# Minibinder interface with a Paraburkholderia PAAR protein

The target is a PAAR domain-containing protein from Paraburkholderia dinghuensis.

Target sequence: MKRSRLKKGDKSSVGGIVTEGIPFMSHEGTELTFLGASVNCPACKSTGHIVPIGPRLSSNFMGKQPALEGDLCACKCAPKPVMIASQSVMFESYEAHHLASMGYDAAGNPLPTEKFFDEQFQLLDTHTGKPLANVEYAIKRASGNLEHGVTDANGYTHRLAKTSEAEGVNIFCSGAEYA

Starting binder sequence: QPPKPHFYMTKDALLEMKQNMLKMFRKVVEKAFETNDDSDDIDEREEEMREEIDDYFERLEEEFEANGDEVEYDEEDGERLYERIEDHFGVRFF

Predicted structure:
């Protein structure tokens, strides 16, 4: 599985345009971009920003985390538009065992987690076993609804609304870096 | 090779990454000359750091000859080299 780096000037699925990049990190004269970079979205006439979704390396450059193809534009559009890379020669690559250790199947979809009735989840680094503190996540409920949050200092999510029966959920992790 | 997710690039992309680093390096050296009267010391430091940059990318280029169309680029190593450039001249851009 491959995920190409996004660049300043790259577009969302609805024509949003990335307006920020990382100095001294260019491809063909245009800067690579980062998570949180601004996106001017003409479809909803708002300025959004790139938010993470799916597997990624836990690395950064000078405090900026790589933005990757398939990340989302958090603007006024619903659902959030998908970011599209303009290049395919600078990319992250994942083998199936890497994806599994990060909690993803071979296609980059989250693996099912244990069912919980009214619970929190602790997100752990699959390599080290350490809690993933202050990591942005999304939980897809069995209804298809997405719930967003940031893990606490011990790697715990928000508490899900109680159900009368066991519910399978999917949890998406940004791979965001810690300070 | 470490068993972790990897950042990859083609040979042409790697050459562009070297030019990105050299562009930053030239600006650091220019700043160092503006703030330091010992031009011989700066020239010596420039030569030493340029060799380190060339050696780093030469090792990556040798991987293309051994492994084909794509090379792993460790972004943390790249960042450390950027930081060494700044530290070597006492100049900050980031």
């Amino acid at each position: 599985m491959k995920r190409s780096r996004l660049k300043k000037g790259d577009k969302s699925s609805v024509g949003g345009i990335v307006t920020e990049g990382i100095p001294f990190m260019s491809h063909e004269g245009t800067e690579l971009t980062f998570l949180g970079a601004s996106v001017n979205c003409p479809a909803c006439k708002s300025t959004g920003h790139i938010v993470p979704i799916g597997p990624r390396l836990s690395s950064n450059f000078m405090g900026k985390q790589p933005a990757l193809e398939g990340d989302l534009c958090a603007c006024k559009c619903a659902p959030k538009p998908v970011m599209i890379a303009s290049q395919s020669v600078m990319f992250e690559s994942y083998e199936a065992h890497h994806l599994a250790s990060m909690g993803y199947d071979a296609a980059g979809n989250p693996l099912p987690t244990e069912k919980f009735f009214d619970e929190q989840f602790q997100l752990l680094d699959t390599h080290t076993g350490k809690p993933l503190a202050n990591v942005e996540y999304a939980i897809k409920r069995a209804s298809g609804n997405l719930e967003h949050g940031v893990t606490d200092a011990n790697g715990y999510t928000h508490r899900l609304a109680k159900t009368s029966e066991a519910e399978g959920v999917n949890i998406f992790c940004s791979g965001a870096e810690y300070a | 090779q470490p068993p972790k997710p990897h950042f990859y690039m083609t040979k042409d992309a790697l050459l562009e990454m070297k030019q990105n680093m050299l562009k930053m390096f030239r600006k650091v050296v220019e700043k160092a000359f503006e703030t330091n009267d010992d031009s011989d010391d700066i020239d010596e430091r420039e030569e030493e750091m340029r060799e380190e940059i060339d050696d780093y990318f030469e090792r990556l280029e040798e991987e293309f000859e051994a492994n084909g169309d794509e090379v792993e680029y460790d972004e943390e190593d790249g960042e450390r080299l950027y930081e060494r450039i700044e530290d070597h001249f006492g100049v900050r851009f980031f």

All structures and binding effects here are computed rather than measured, and the predictions may be mistaken.

## Charged and polar contacts

The first candidate combines E70K and E75K. Binder Glu70 forms a salt bridge with target Lys2 and lies against target Phe91, while binder Glu75 pairs with target Arg5. The candidate underperforms the starting design by a wide margin in silico and is dropped. No reliable bound arrangement emerges. Placing lysines opposite positive target residues probably turns attraction into repulsion, though the two effects cannot be separated.

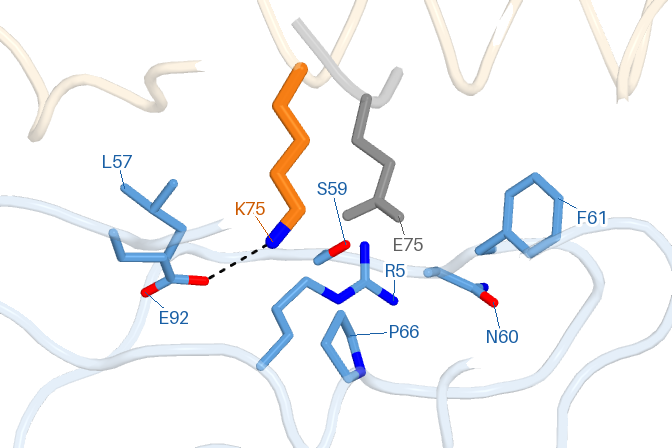
E75K near target Arg5, Ser59 and Phe61, with the old side chain gray, the new one orange and target residues blue. Throughout, dashed lines are the polar contacts of just the one model drawn; the text counts only contacts that most of the models share.

K4H and E16D are tried together. Binder Lys4, in a loop, grazes target His98. Glu16, on the binder's first helix, rests on target His27 and hydrogen bonds to the backbone of target Glu28 and Gly29. This pair outperforms the start in silico and becomes the current lead. His4 makes a backbone hydrogen bond to target His98, Asp16 keeps only the Glu28 bond, and binder Asn20 gains one to the backbone of target Phe24. The added bonds may help, but neither substitution can take sole credit.

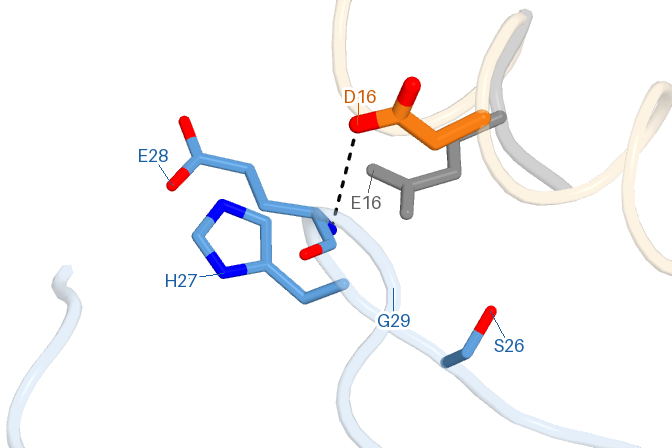
E16D beside target Ser26, His27, Glu28 and Gly29.

The next candidate carries H6A and E79D. Binder His6 pairs backbone to backbone with target Ser93. Glu79, on the binder's third helix, contacts target Phe61 and Met62 and hydrogen bonds to the latter's backbone. In silico the candidate outperforms the current lead and replaces it. Ala6 preserves the strand pairing, which needs no side chain, and Asp79 keeps the Phe61 contact and Met62 bond. Binder Pro5 loses target Leu57 and Asn20 loses its new bond, so the contacts do not explain the gain.

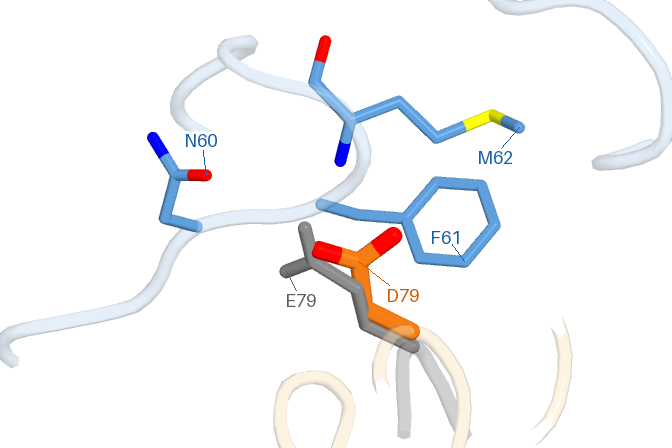
E79D beside target Asn60, Phe61 and Met62.

## The binder's first strand and tail

Y8R changes a binder strand residue that pairs with the backbone of target Phe91 and lies against Phe91 and Ser93. It performs on par with the current lead in silico and is not kept. Arg8 retains the pairing and Phe91 contact and hydrogen bonds to target Ser93, suggesting that another long side chain can stand in for the ring.

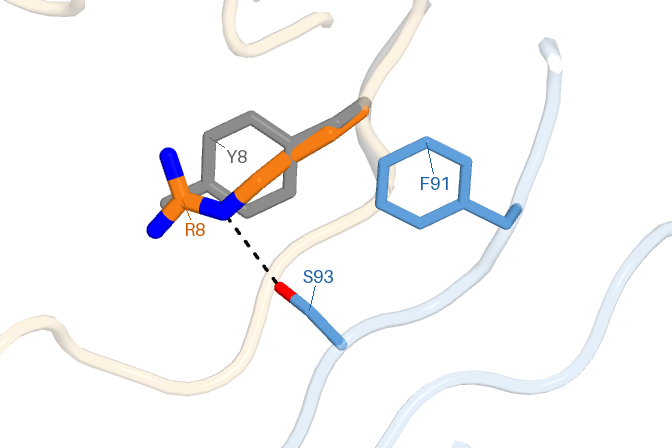
Y8R with target Phe91 and Ser93.

F94V shrinks the binder's C-terminal residue, which rests on target Phe24 and Met62. The in silico result is essentially unchanged, and the current lead stays. Val94 has no lasting contact with the target, so the ring's packing appears dispensable.

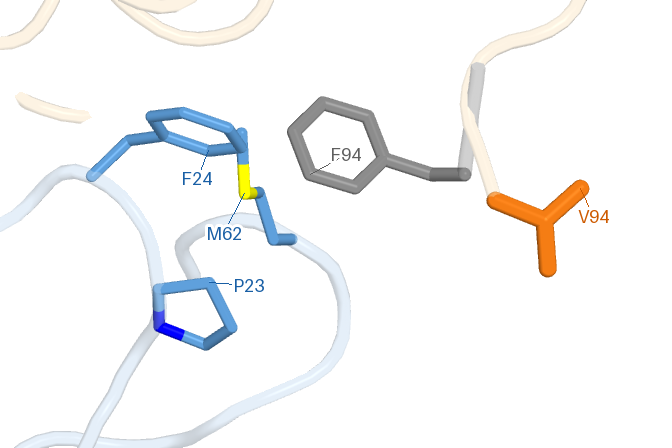
F94V near target Pro23, Phe24 and Met62.

Another candidate pairs F7L with F94N. Binder Phe7 sits in the strand against target Arg5, Met90 and Phe91, and Phe94 is again on target Phe24 and Met62. The pair underperforms in silico and is set aside. Leu7 holds only Phe91, and Asn94 just brushes Met62. Binder Asp79 also loses its contacts with target Phe61 and Met62, and binder Tyr82 loses Met62. Since valine is tolerated at position 94, Leu7 is the likelier cause, although asparagine may contribute.

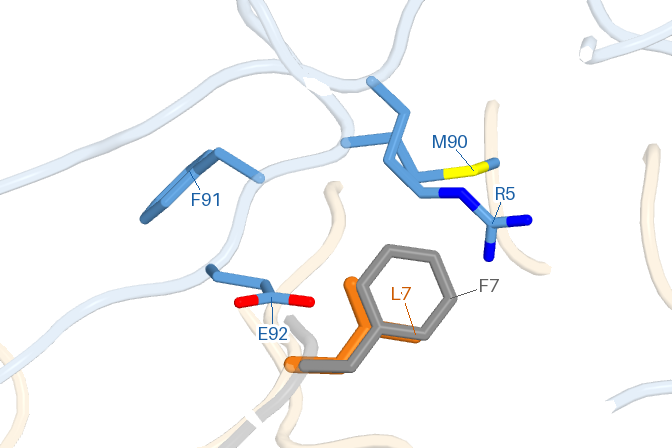
F7L with target Arg5, Met90, Phe91 and Glu92.

F7V alone replaces the same ring between target Arg5, Met90 and Phe91. Compared with the current lead, it underperforms severely in silico and is discarded. Val7 makes only glancing contacts with target Arg5, Leu57, Ser59, Phe91 and Glu92. Valine generally suits strands, but it seems too short to fill this site.

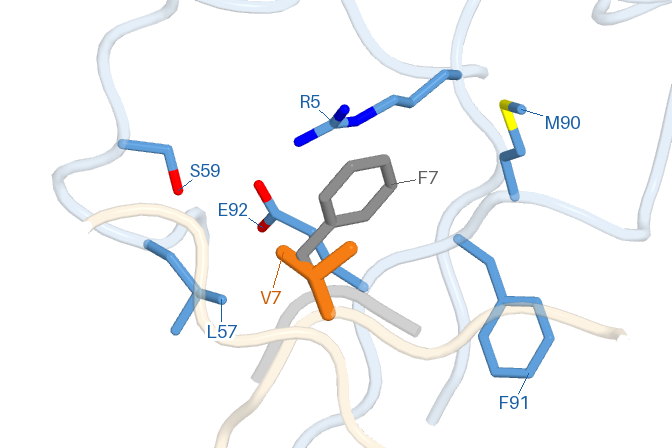
F7V among target Arg5, Leu57, Ser59, Met90, Phe91 and Glu92.

## The binder's ends and the target's Phe61–Met62 loop

H4F comes with D79I. In the current lead, binder His4 only skims target Ser93 and Glu95, while Asp79 contacts target Phe61 and bonds to the Met62 backbone. The candidate falls far behind, underperforming in silico, and is dropped. Phe4 remains peripheral. Ile79 packs against target Phe24, Phe61 and Met62 but cannot make the side-chain hydrogen bond. Contacts shift elsewhere too: binder Asn20 and Lys23 stop packing on target Phe24, and Asn20 trades its backbone partner from target Ser26 to Phe24. The extra hydrophobic contact may not repay these disturbances, but neither substitution is isolated.

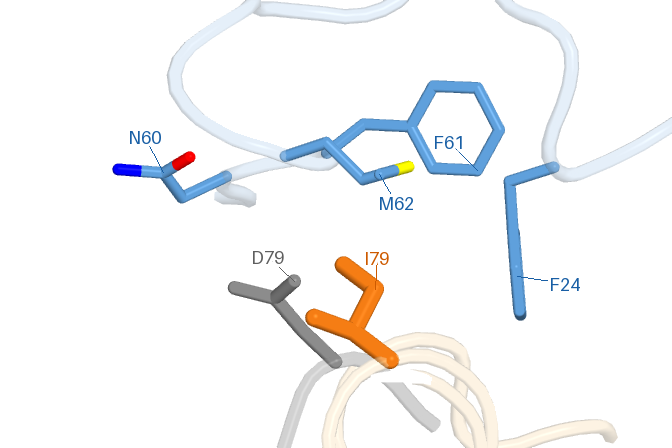
D79I with target Phe24, Asn60, Phe61 and Met62.

P3Y replaces a binder loop proline that scarcely reaches target Glu95. The candidate matches the current lead in silico and is not adopted. Tyr3 settles against target Ser93, a contact that apparently adds little.

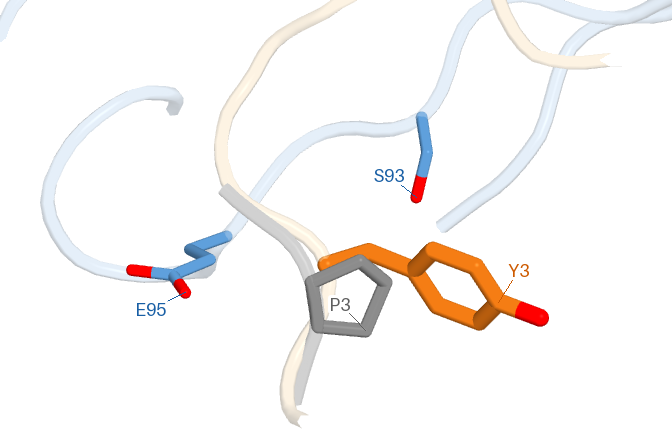
P3Y near target Ser93 and Glu95.

F93T removes a ring in the binder's tail that leans on target Phe24. In silico there is little difference, so Phe93 stays. Thr93 makes no persistent contact, and binder Tyr82 loses target Met62. Other binder residues around target Phe24 may make this ring redundant.

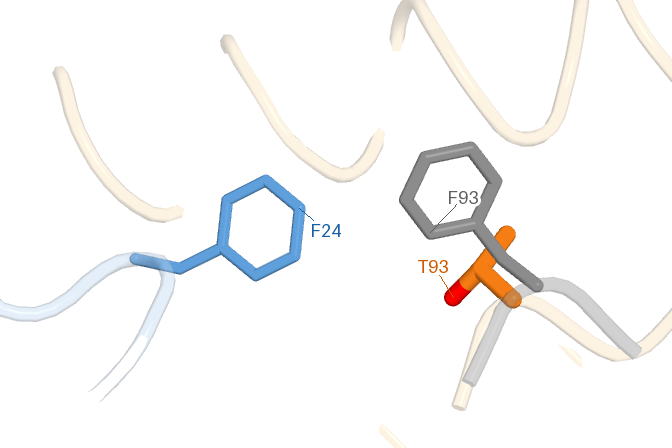
F93T near target Phe24.

A6E and D79R arrive together. Binder Ala6 pairs with the backbone of target Ser93, and Asp79 has its contact with target Phe61 and bond to Met62. This combination underperforms the current lead in silico and is not retained. Glu6 keeps the strand pairing. Arg79 lies on Phe61 and Met62 without the hydrogen bond, and binder Lys23 and Phe93 lose target Phe24. As with isoleucine, the missing bond is a plausible cause, though Glu6 may share responsibility.

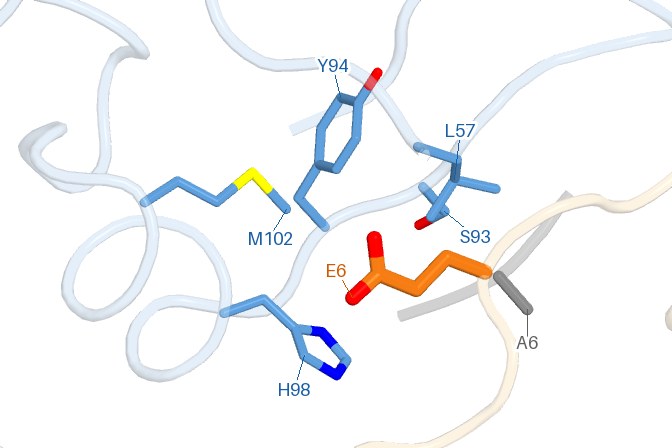
A6E near target Leu57, Ser93, Tyr94, His98 and Met102, with the old binder laid onto the new pose.

F93M puts a flexible hydrophobic side chain where the binder's ring meets target Phe24. It comes out level with the current lead in silico and is left aside. Met93 holds no stable contact, again suggesting that this position contributes little.

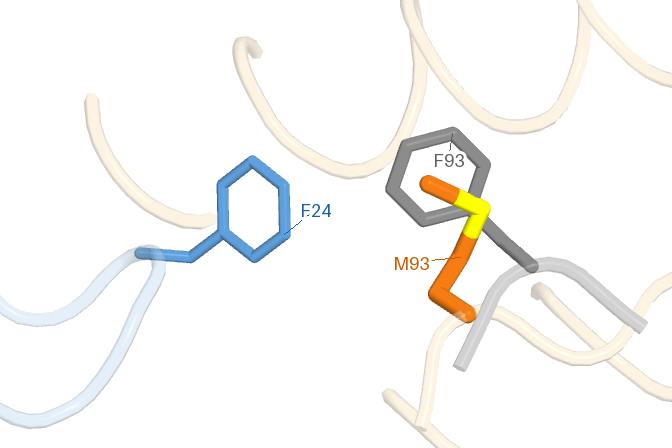
F93M near target Phe24.

## Around target Arg5 and the neighboring loops

F7Y is combined with D16S. Binder Phe7 packs against target Arg5, Met90 and Phe91, and Asp16 bonds to the backbone of target Glu28. In silico, the pair underperforms heavily, and the current lead stands. Tyr7 keeps the ring's contacts and adds a hydrogen bond to Arg5, whereas Ser16 only grazes target Ser26, His27 and Glu28. The lost Glu28 bond, a poorly accommodated hydroxyl on Tyr7, or both could be responsible.

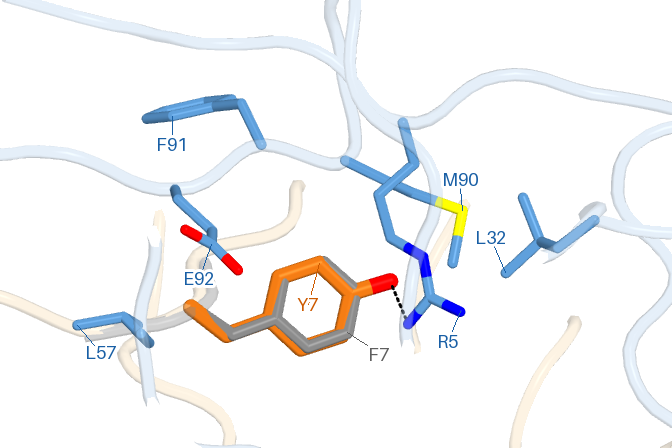
F7Y among target Arg5, Leu32, Leu57, Met90, Phe91 and Glu92.

E76A trims a residue on the binder's third helix that lightly touches target Asn60. Performance in silico is about the same, and Glu76 is retained. Ala76 has no consistent target contact, and so faint an interaction probably costs little to lose.

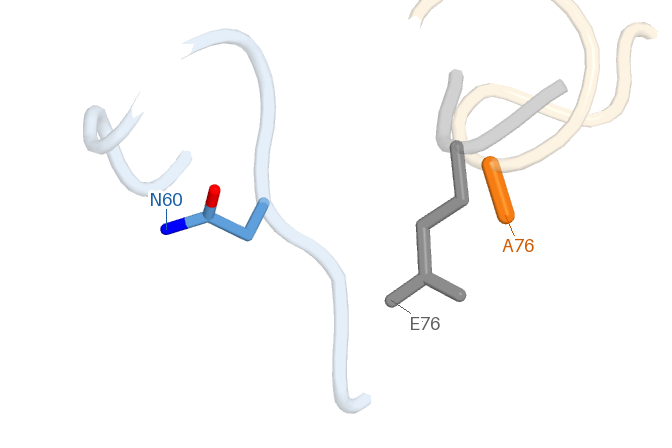
E76A near target Asn60.

E75W replaces the binder glutamate that forms a salt bridge with target Arg5 and, in the current lead, a hydrogen bond with target Ser59. The candidate outperforms in silico and takes over as the current lead. Trp75 packs against target Arg5, Met25 and Leu32. Binder Phe7 gains target Glu92, while binder Met17 loses target Met25 and Met90. The broad indole likely covers hydrophobic surface and may form a cation–π interaction with the arginine. Both glutamate and tryptophan can complement Arg5, which lysine would be expected to repel.

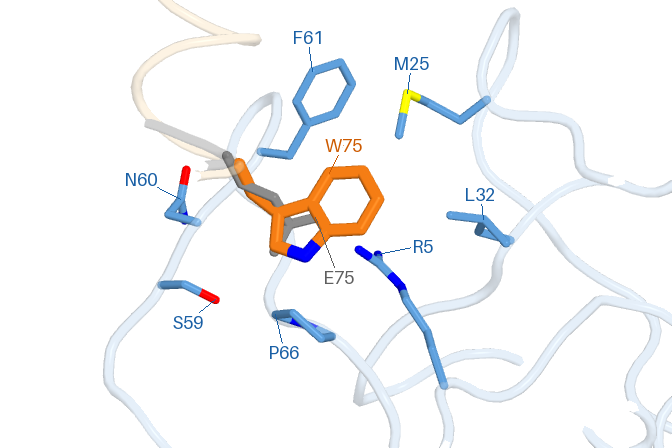
E75W with target Arg5, Met25, Leu32, Ser59 and Phe61.

Q1S accompanies K23A. Binder Gln1 has no regular target contact, and Lys23, on the first helix, lies against target Phe24. The candidate ties with the current lead in silico and is not carried forward. Ser1 remains free and Ala23 still touches Phe24, so the long lysine side chain seems unnecessary.

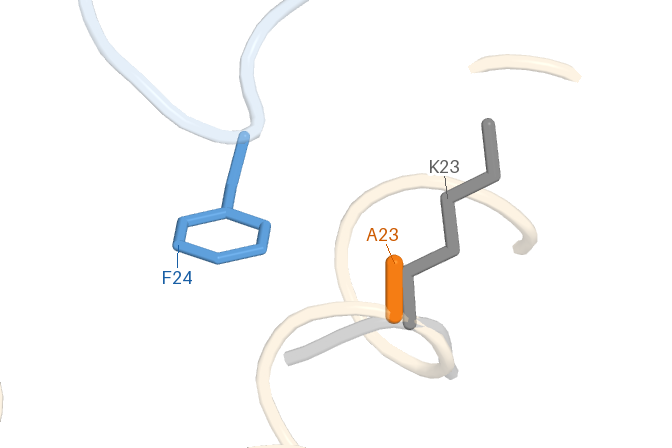
K23A beside target Phe24.

F7Y is then tried alone in the binder containing Trp75, where Phe7 contacts target Arg5, Met90, Phe91 and Glu92. It underperforms the current lead in silico, and phenylalanine stays. Tyr7 now lies against target Leu57, Ser59, Pro66 and Glu92, hydrogen bonding to Glu92 and the Leu57 backbone. The hydroxyl may draw the ring away from its original partners, and the new bonds apparently do not compensate.

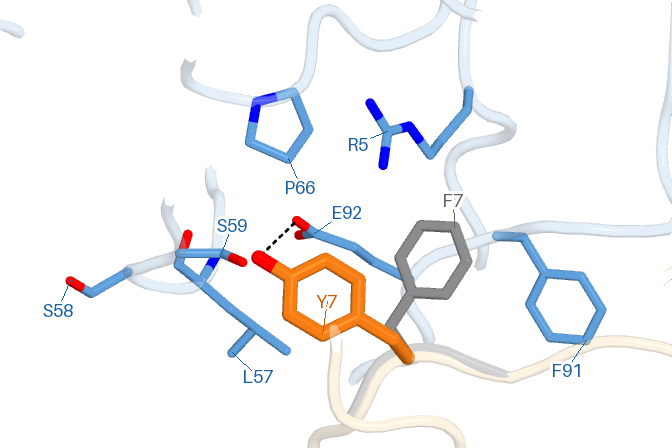
F7Y among target Arg5, Leu57, Ser59, Pro66, Phe91 and Glu92.

## The assembled interface

The best design overall carries K4H, H6A, E16D, E75W and E79D. It far outperforms the starting binder in silico, and its interface is predicted with confidence.

Final binder sequence: QPPHPAFYMTKDALLDMKQNMLKMFRKVVEKAFETNDDSDDIDEREEEMREEIDDYFERLEEEFEANGDEVEYDWEDGDRLYERIEDHFGVRFF

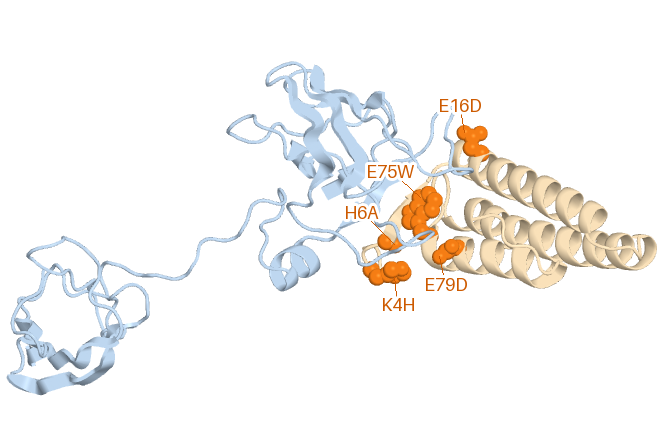
The final complex, with the target pale blue, the binder pale orange and side chains that differ from the start as orange spheres.

## What this target wants from a binder

The predictions favor a binder strand whose positions 6 and 8, with the adjoining Thr10, pair with the backbone of target Ser93, Phe91 and Val89. Alanine suffices at binder position 6, and tyrosine or arginine serves at 8. Position 7 prefers phenylalanine: valine and tyrosine each fare worse alone, as does leucine in a pair.

On the binder's third helix, the models favor tryptophan at 75, against target Arg5, Met25 and Leu32. The best design also keeps Glu70 opposite target Lys2, and aspartates at 16 and 79 that bond to the target backbone at Glu28 and Met62. Evidence for these acids comes only from paired substitutions, but it argues against lysines at 70 and 75 together and against giving up either backbone bond.

Binder Asn20, Met24, Lys27 and Tyr82 surround target Phe24, although their side chains are never varied. Binder positions 1, 3, 23, 76, 93 and 94 each tolerate at least one replacement with little change in predicted binding.